# Questions and Answers on a Greasy Groove with a Charged Rim

How does a small protein hold a surface that is oily in the middle and charged at the edges? The oily part rewards side chains that shed water and fill space. The charged rim rewards partners of opposite sign. A side chain suited to one can be a poor guest in the other, and the two lie only a few residues apart.

The target is RNA polymerase subunit sigma-24 from Bacteroidota, a member of the family of proteins that direct RNA polymerase to its promoters. The binder is a minibinder of 73 residues, built from three helices. Everything here, structures and effects alike, was worked out by computation from modelled interfaces; no experiment has tested it.

The target's sequence: MKKKSDAELLQAYQSLEDHDSLAALFIRYAAQVLGLCMQYLKHSADAEDAVMDIYTHIQKPLRHQNVQHFKAWIMQVSRNHCLQILRKKKGKYSIDITELNHMESTDNLHQVYIEDQWLDIMEEELENLSEEQQICLRMMYLEGHSYKEIAAIKDYELKKVKSYIQNGKRNLALRVEARKNHE

The starting binder's sequence: SAQRALDMAAFAFQMSNDGPGADLEEAERDFRALASVVRRHGLSARDLARAVLERAPNLPEEVKEIVRRYANQ

Co-folded model of the target and the binder:
């Protein structure tokens, strides 16, 4: 039997309200969506809940949206959903990058991550970085994307991606070190 | 959780060692220290090595070679 294309399944959903076609389409990518959610949320129950939330949340917008490449679209939707979950945990927070940049020491990067408590603190402070810095660091170091892949996926200039990562690394190290000095 | 510790240890290793001029003695020291962290969560140095290599498009090749020694154990 010939396997239906993503476009055929999506069109069946959009024109006939064929929810079985949407389910079949989503199932093709559900493991990849779950893997992404695990990388962002780090707890299997939270990641599984996020996958179900994503499936629920896409049904209405997808009825009318022109989606040419479903895999790319669903991965972007899923990334944005995970980031939204992370923002809700912290509220919307503005980071003063100028004040953090006055702190010294790139040499501290090697020493900051050695213990369990500092890995937890690093994860907390990662969530406090600017949105672009957090996104680029997570895409590079959790998802394994190159600079060029990040630039293409987010539609950022390559120069900006490199800057977000370089500044994000420095700011993360400074924030973690500042917390260490209050021990 | 074990998966959380693994992800953040791999993140930390890469972030500390993906730049130009990586000191290979420091990189191996970092790896061993982070491996001891993941061991406290029931994982192995092999688990950390595989996580780093899966996610490391920008690590210098000589740093990757150090990590591969642990992935093949």

On the target, Met122, Leu126, Leu137, Tyr141, Leu142 and Leu172 form the oily groove. Glu115, Asp116, Asp120 and Glu123 supply negative charge along one side, while Lys169 brings a positive charge to the other. Near the groove runs a loop of Gly144, His145 and Ser146. The binder lays its first helix along the groove, with Phe11 deep among the oily residues, and its second helix near the acids.

## 1. Do A5K and D30L together strengthen how the binder holds onto the target?

Yes, the pair is predicted to strengthen binding, and both swaps carry forward into the best design so far. Position 5 is on helix 1, where the binder's Ala5 only grazes target Leu119. Lys5 lies against Leu119 and forms a salt bridge with target Asp120. Position 30 is on helix 2, where Asp30 gives up a hydrogen bond to target His110 and Leu30 finds no steady partner. The binder also shifts, so its Met8 gains Leu119 while its Asn58 loses Tyr147. A positive charge facing the acidic rim is a likely reason for the gain, though this round cannot separate the two swaps.

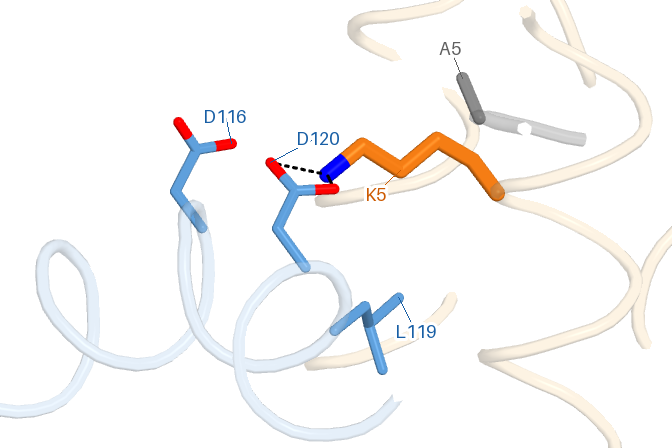
A5K with the old side chain in gray, the new one in orange and the target's Asp116, Leu119 and Asp120 in blue. Throughout, dashed lines are the polar contacts of just the one model drawn; the text follows the consensus of the predictions, so the two can differ.

## 2. Is the variant with A9M and F11Y worth pursuing for binding?

No, it is predicted to bind much worse, and the best design so far stands. Both positions are on helix 1. Ala9 makes only slight contact with target Leu119, while Phe11 sits among Met122, Leu126, Leu137, Tyr141, Leu142 and Leu172. With both swaps in place, the model no longer settles on a trustworthy placement for the binder, so there are no new contacts to read. Tyr11 would bring a polar hydroxyl into an oily pocket, which may hurt, but the larger Met9 arrives with it and could share the blame.

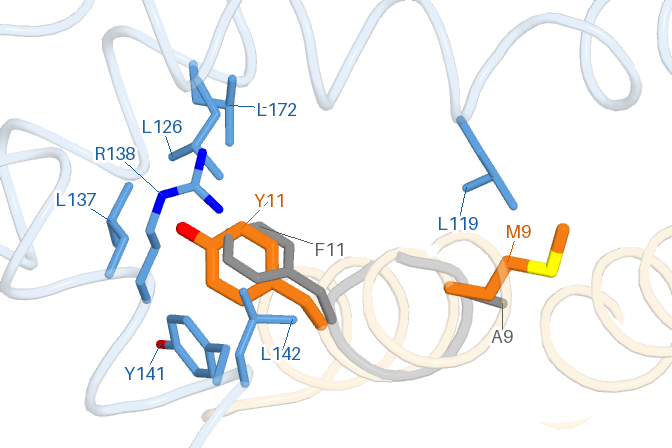
F11Y and A9M laid onto the earlier design's pose, with target Leu119, Leu126, Leu137, Arg138, Tyr141, Leu142 and Leu172.

## 3. Do F11M and S16Q make this binder a better binder?

Yes, by prediction they do, and both join the best design so far. On helix 1, Met11 keeps the binder against target Met122, Leu126, Leu137, Tyr141 and Leu142, and gives up only Phe11's contact with Leu172. Ser16, further along the same helix, has no steady contact with the target, and neither does Gln16. The binder's Pro57 also loses its touch on Gly144. The contact list shrinks, then, while the prediction improves, so contacts alone do not explain the gain. Met is flexible as well as oily, and may simply suit the pocket better than a rigid ring.

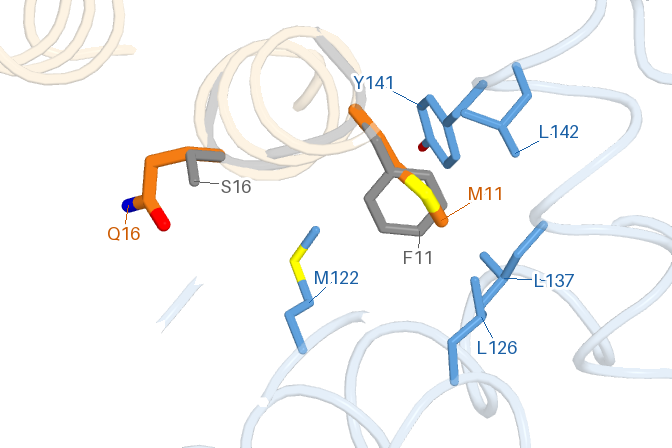
F11M and S16Q, with the old binder laid onto the new pose, beside target Met122, Leu126, Leu137, Tyr141 and Leu142.

## 4. Could R4Y and A9V weaken the interaction with the target?

Yes, the pair likely weakens it, and neither swap is kept. Arg4, near the start of helix 1, holds target Glu123 through a salt bridge. Tyr4 instead spreads over target Gln39, Tyr40, Leu41, Lys42 and Glu123, and Val9 reaches Leu119 more firmly than Ala9 did. The binder moves to allow this: Lys5 gains a salt bridge with Glu123 but loses its hydrogen bond to the backbone of Asp116, Met8 leaves Leu119, and Met11 leaves Met122. More touching at the edge seems a poor trade for a looser grip in the groove, though which swap drives the move is unclear.

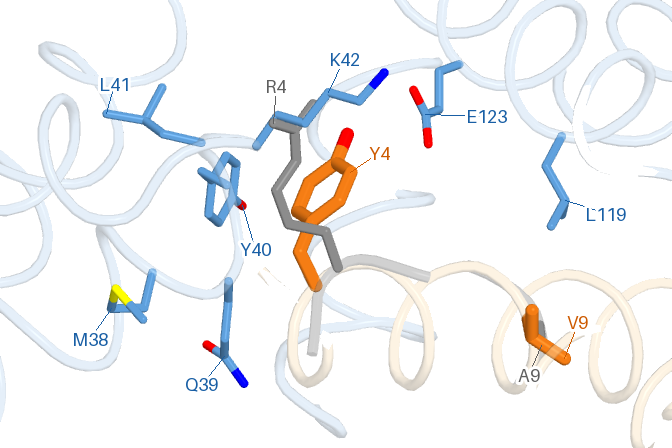
R4Y and A9V, with the old binder laid onto the new pose, beside target Met38, Gln39, Tyr40, Leu41, Lys42, Leu119 and Glu123.

## 5. Do K5I and M8W strengthen how the binder holds onto the target?

No, binding is predicted to get much weaker, and the best design so far is unchanged. In that design Lys5 forms salt bridges with target Asp116 and Asp120 and a hydrogen bond to the backbone of Asp116. Ile5 cannot replace any of these and only brushes Leu119. Trp8 does the opposite: it keeps all of Met8's partners, Leu119, Met122 and Glu123, and adds Lys42, Leu126 and Leu142. The binder shifts, and its Leu34 loses Leu119. Losing the charge at position 5 is a plausible cost, but the two swaps are not separated here.

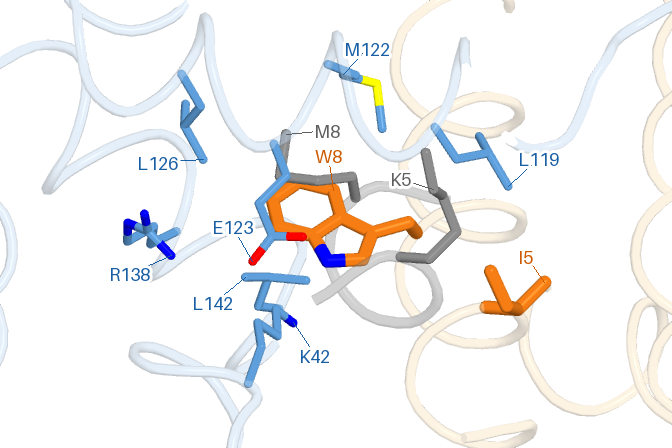
M8W and K5I beside target Lys42, Leu119, Met122, Glu123, Leu126, Arg138 and Leu142.

## 6. Is the variant with A9T and Q14E worth pursuing for binding?

No, it is predicted to bind much worse, and both swaps are dropped. Gln14, on the groove side of helix 1, lies against target Tyr141 and makes a hydrogen bond to that residue's backbone. Ala9 still does little more than graze Leu119. Once Thr9 and Glu14 are in, the modelled binder has no dependable position, so their contacts cannot be judged. Glu14 trades a neutral side chain for a charged one, which may upset the fit at Tyr141, but Thr9 remains a possible cause too.

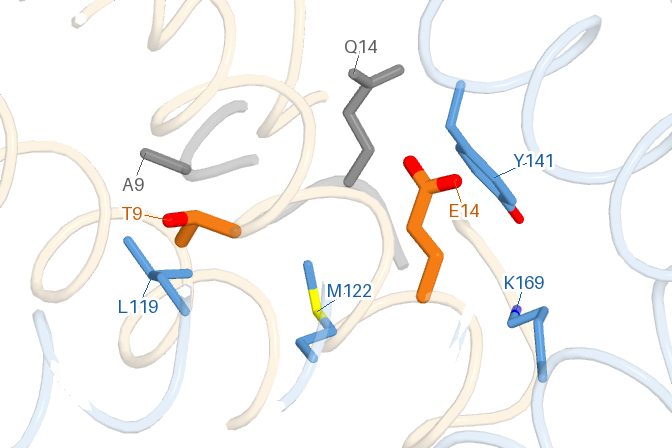
Q14E and A9T laid onto the earlier design's pose, with target Leu119, Met122, Tyr141 and Lys169.

## 7. Does M8W make this binder a better binder?

No, a much worse one by prediction, so Met8 stays. This round tests the swap by itself. Met8 rests on target Leu119, Met122 and Glu123 from helix 1. Trp8 keeps Met122 and Glu123, gains Leu126 and Leu142, and loses Leu119, while the binder as a whole shifts. The new partners are oily, so polarity is not the obvious problem. More likely the ring system is too bulky for this spot and displaces the binder. On its own, M8W is enough for a large predicted loss.

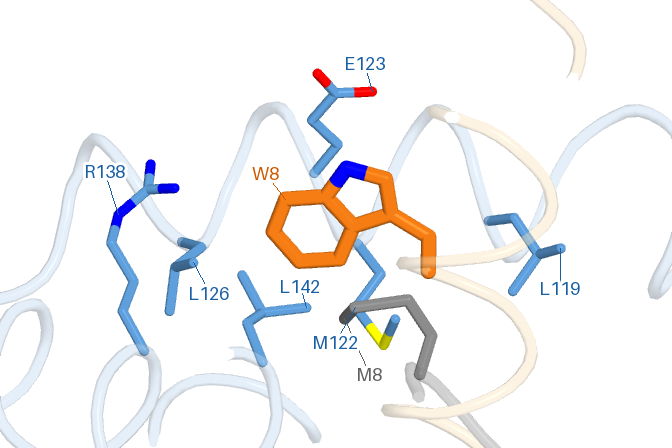
M8W beside target Leu119, Met122, Glu123, Leu126, Arg138 and Leu142.

## 8. Could Q14H and D18Q weaken the interaction with the target?

Yes, they likely weaken it, and the best design so far keeps Gln14 and Asp18. His14 still lies against target Tyr141 but loses the hydrogen bond to its backbone. Asp18, in the loop after helix 1, pairs a hydrogen bond to Tyr141 with a salt bridge to Lys169. Gln18 bonds to both residues, but it has no charge, so the salt bridge becomes a hydrogen bond. Losing that attraction between opposite charges probably matters, alongside the bond lost at position 14; their shares are unknown.

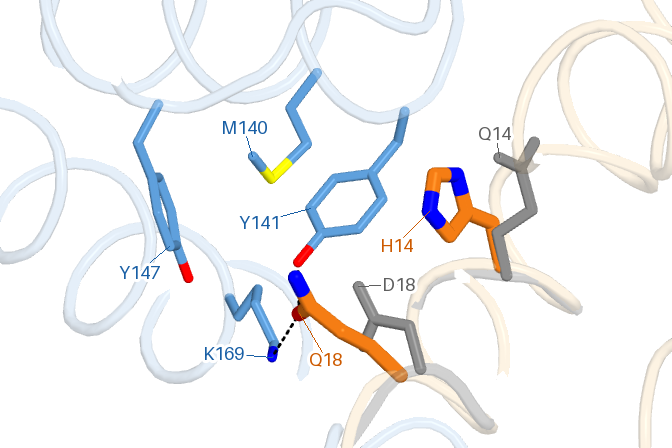
D18Q and Q14H, with the old binder laid onto the new pose, beside target Met140, Tyr141, Tyr147 and Lys169.

## 9. Does M15E strengthen how the binder holds onto the target?

No, binding is predicted to get much weaker, and Met15 is retained. From helix 1, Met15 lies snugly against target Tyr141, Lys169 and Leu172. Glu15 makes only faint contact with those three and with Met122. One might hope for a salt bridge with Lys169, but none appears. A charged side chain beside oily residues, with no partner to offset it, is a likely reason for the loss.

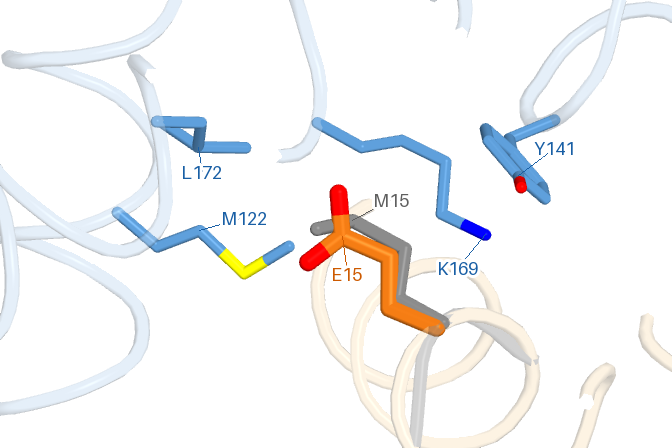
M15E, with the old binder laid onto the new pose, beside target Met122, Tyr141, Lys169 and Leu172.

## 10. Is the variant with A9I and M15E worth pursuing for binding?

No, it is predicted to bind much worse, and nothing is carried forward. Here Glu15 returns with Ile9 in place of the small Ala9. The model finds no reliable placement, so neither new side chain can be assigned contacts. Since M15E alone already brings a large predicted loss, Ile9 evidently does not rescue it; whether Ile9 does harm of its own cannot be told.

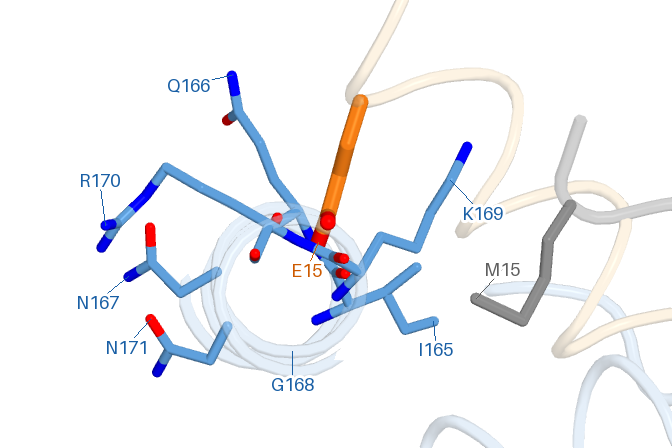
M15E laid onto the earlier design's pose, with target Ile165, Gln166, Asn167, Gly168, Lys169, Arg170 and Asn171.

## 11. Does A33Y make this binder a better binder?

No, a worse one by prediction, and Ala33 remains. On helix 2, Ala33 just grazes target Glu115. Tyr33 is far larger yet gains only light contact with Glu115 and Trp118. Elsewhere the binder's Pro57 regains Gly144, but Leu34 loses Leu119. The bulk buys little, and it may disturb the neighboring Leu34.

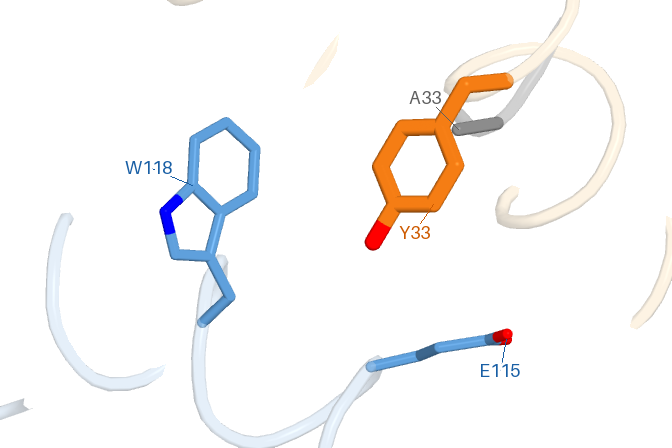
A33Y beside target Glu115 and Trp118.

## 12. Could M11Y and R32I weaken the interaction with the target?

Yes, they likely weaken it a great deal, and the best design so far keeps Met11 and Arg32. Tyr11 holds target Met122, Tyr141 and Leu142 and reaches Leu172, but it loses Leu126 and Leu137, and the binder shifts. On helix 2, neither Arg32 nor Ile32 has a steady contact with the target. The polar hydroxyl is again a plausible burden in an oily pocket, although R32I could also contribute in ways the contacts do not show.

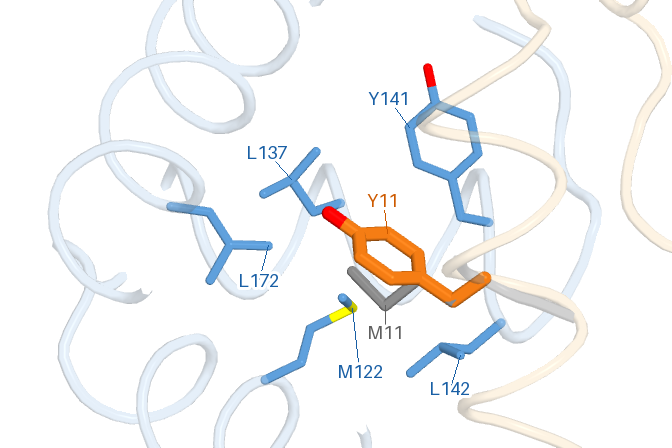
M11Y, with the old binder laid onto the new pose, beside target Met122, Leu137, Tyr141, Leu142 and Leu172.

## 13. Do R4F and R40K strengthen how the binder holds onto the target?

No, binding is predicted to get weaker, and both arginines stay. Phe4 lies against target Lys42, Asp120 and Glu123 but cannot make Arg4's salt bridge with Glu123. On helix 2, Arg40 touches Val112 and forms a salt bridge with Asp116; Lys40 is still positive, yet holds neither. As the binder shifts, Met11 loses Leu137 and Leu34 loses Leu119. Two lost salt bridges fit the weaker prediction, without showing which costs more.

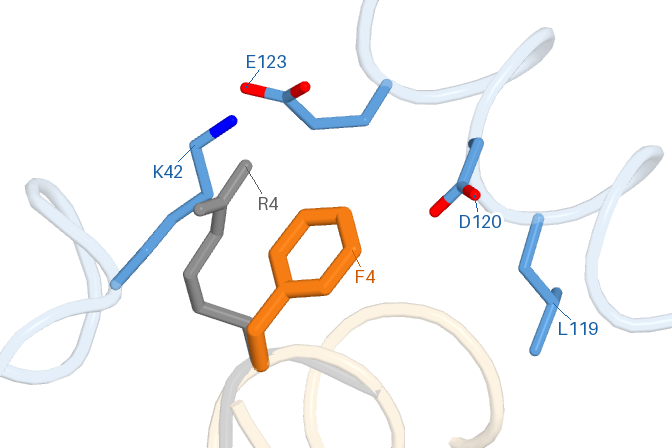
R4F, with the old binder laid onto the new pose, beside target Lys42, Leu119, Asp120 and Glu123.

## 14. Is the R55F variant worth pursuing for binding?

No, it is predicted to bind worse, so Arg55 stays. Arg55, on helix 3, rests against target Leu142. Phe55 leaves that oily partner for Glu143 and Gly144, and the binder's shift costs Arg40 its salt bridge with Asp116. An aromatic ring gains little from a charged residue and a glycine, which may be why the swap does not pay.

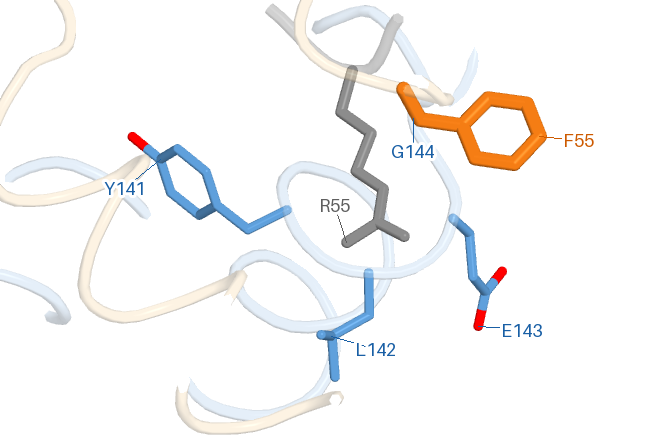
R55F beside target Tyr141, Leu142, Glu143 and Gly144.

## 15. Does P57T make this binder a better binder?

Yes, by prediction it does, and the swap is kept. Pro57 sits in a loop next to helix 3 and has no steady contact in the best design so far. Thr57 settles against target Gly144, His145 and Ser146. A small, partly polar side chain plausibly suits this polar loop, and since the swap is made alone, the predicted gain belongs to it.

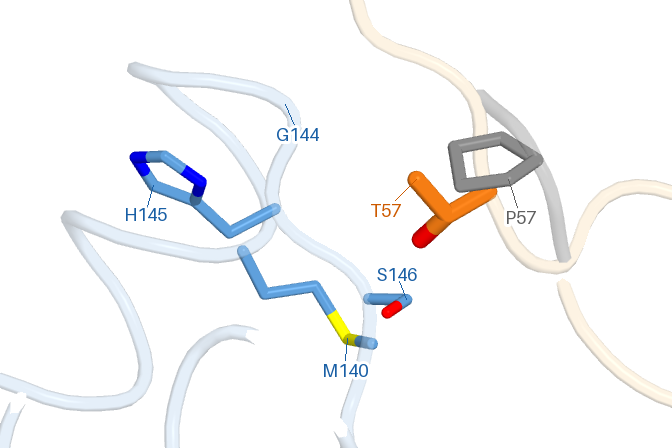
P57T beside target Met140, Gly144, His145 and Ser146.

## Where does the binder end up?

The last design is the best overall, and it is predicted to bind far better than the start. It carries A5K, F11M, S16Q, D30L and P57T.

The final binder's sequence: SAQRKLDMAAMAFQMQNDGPGADLEEAERLFRALASVVRRHGLSARDLARAVLERATNLPEEVKEIVRRYANQ

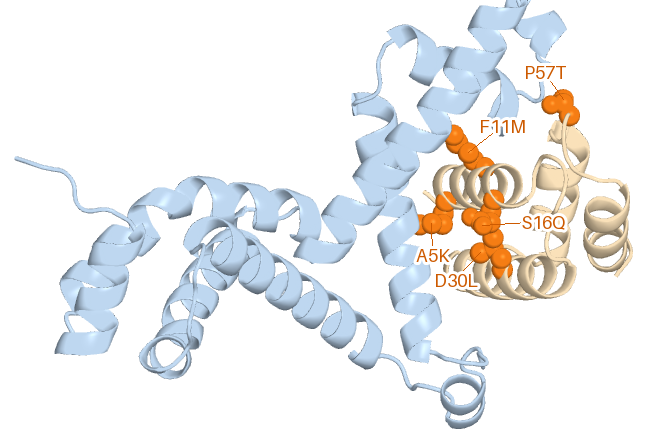
The whole final complex, with the target in pale blue, the binder in pale orange and the side chains that differ from the start as orange spheres.

## What does this target want from a binder?

The predictions favor a flexible, oily center. Met8, Met11 and Met15 carry the groove. Trp at 8 and Glu at 15 each fail alone, and Tyr at 11 fails twice, though always with a partner swap. Met at 11 looks better than Phe, with the same caution.

Around that center, they favor matched charge. Lys5, Arg4 and Arg40 face the target's acids, and Asp18 faces Lys169. Replacements at these four positions did poorly, but only in pairs, so the cost of each is unsettled. Gln14, with its bond to the backbone of Tyr141, belongs in the same guarded category.

At the margins, they favor restraint. Thr57 suits the target's loop, while Tyr33 and Phe55 add bulk without benefit. Ala9 is best left small for now: four larger residues failed there, but never alone. What to avoid, then, is a charge placed in the groove, an oily residue where a salt bridge stood, and size that forces the binder to move.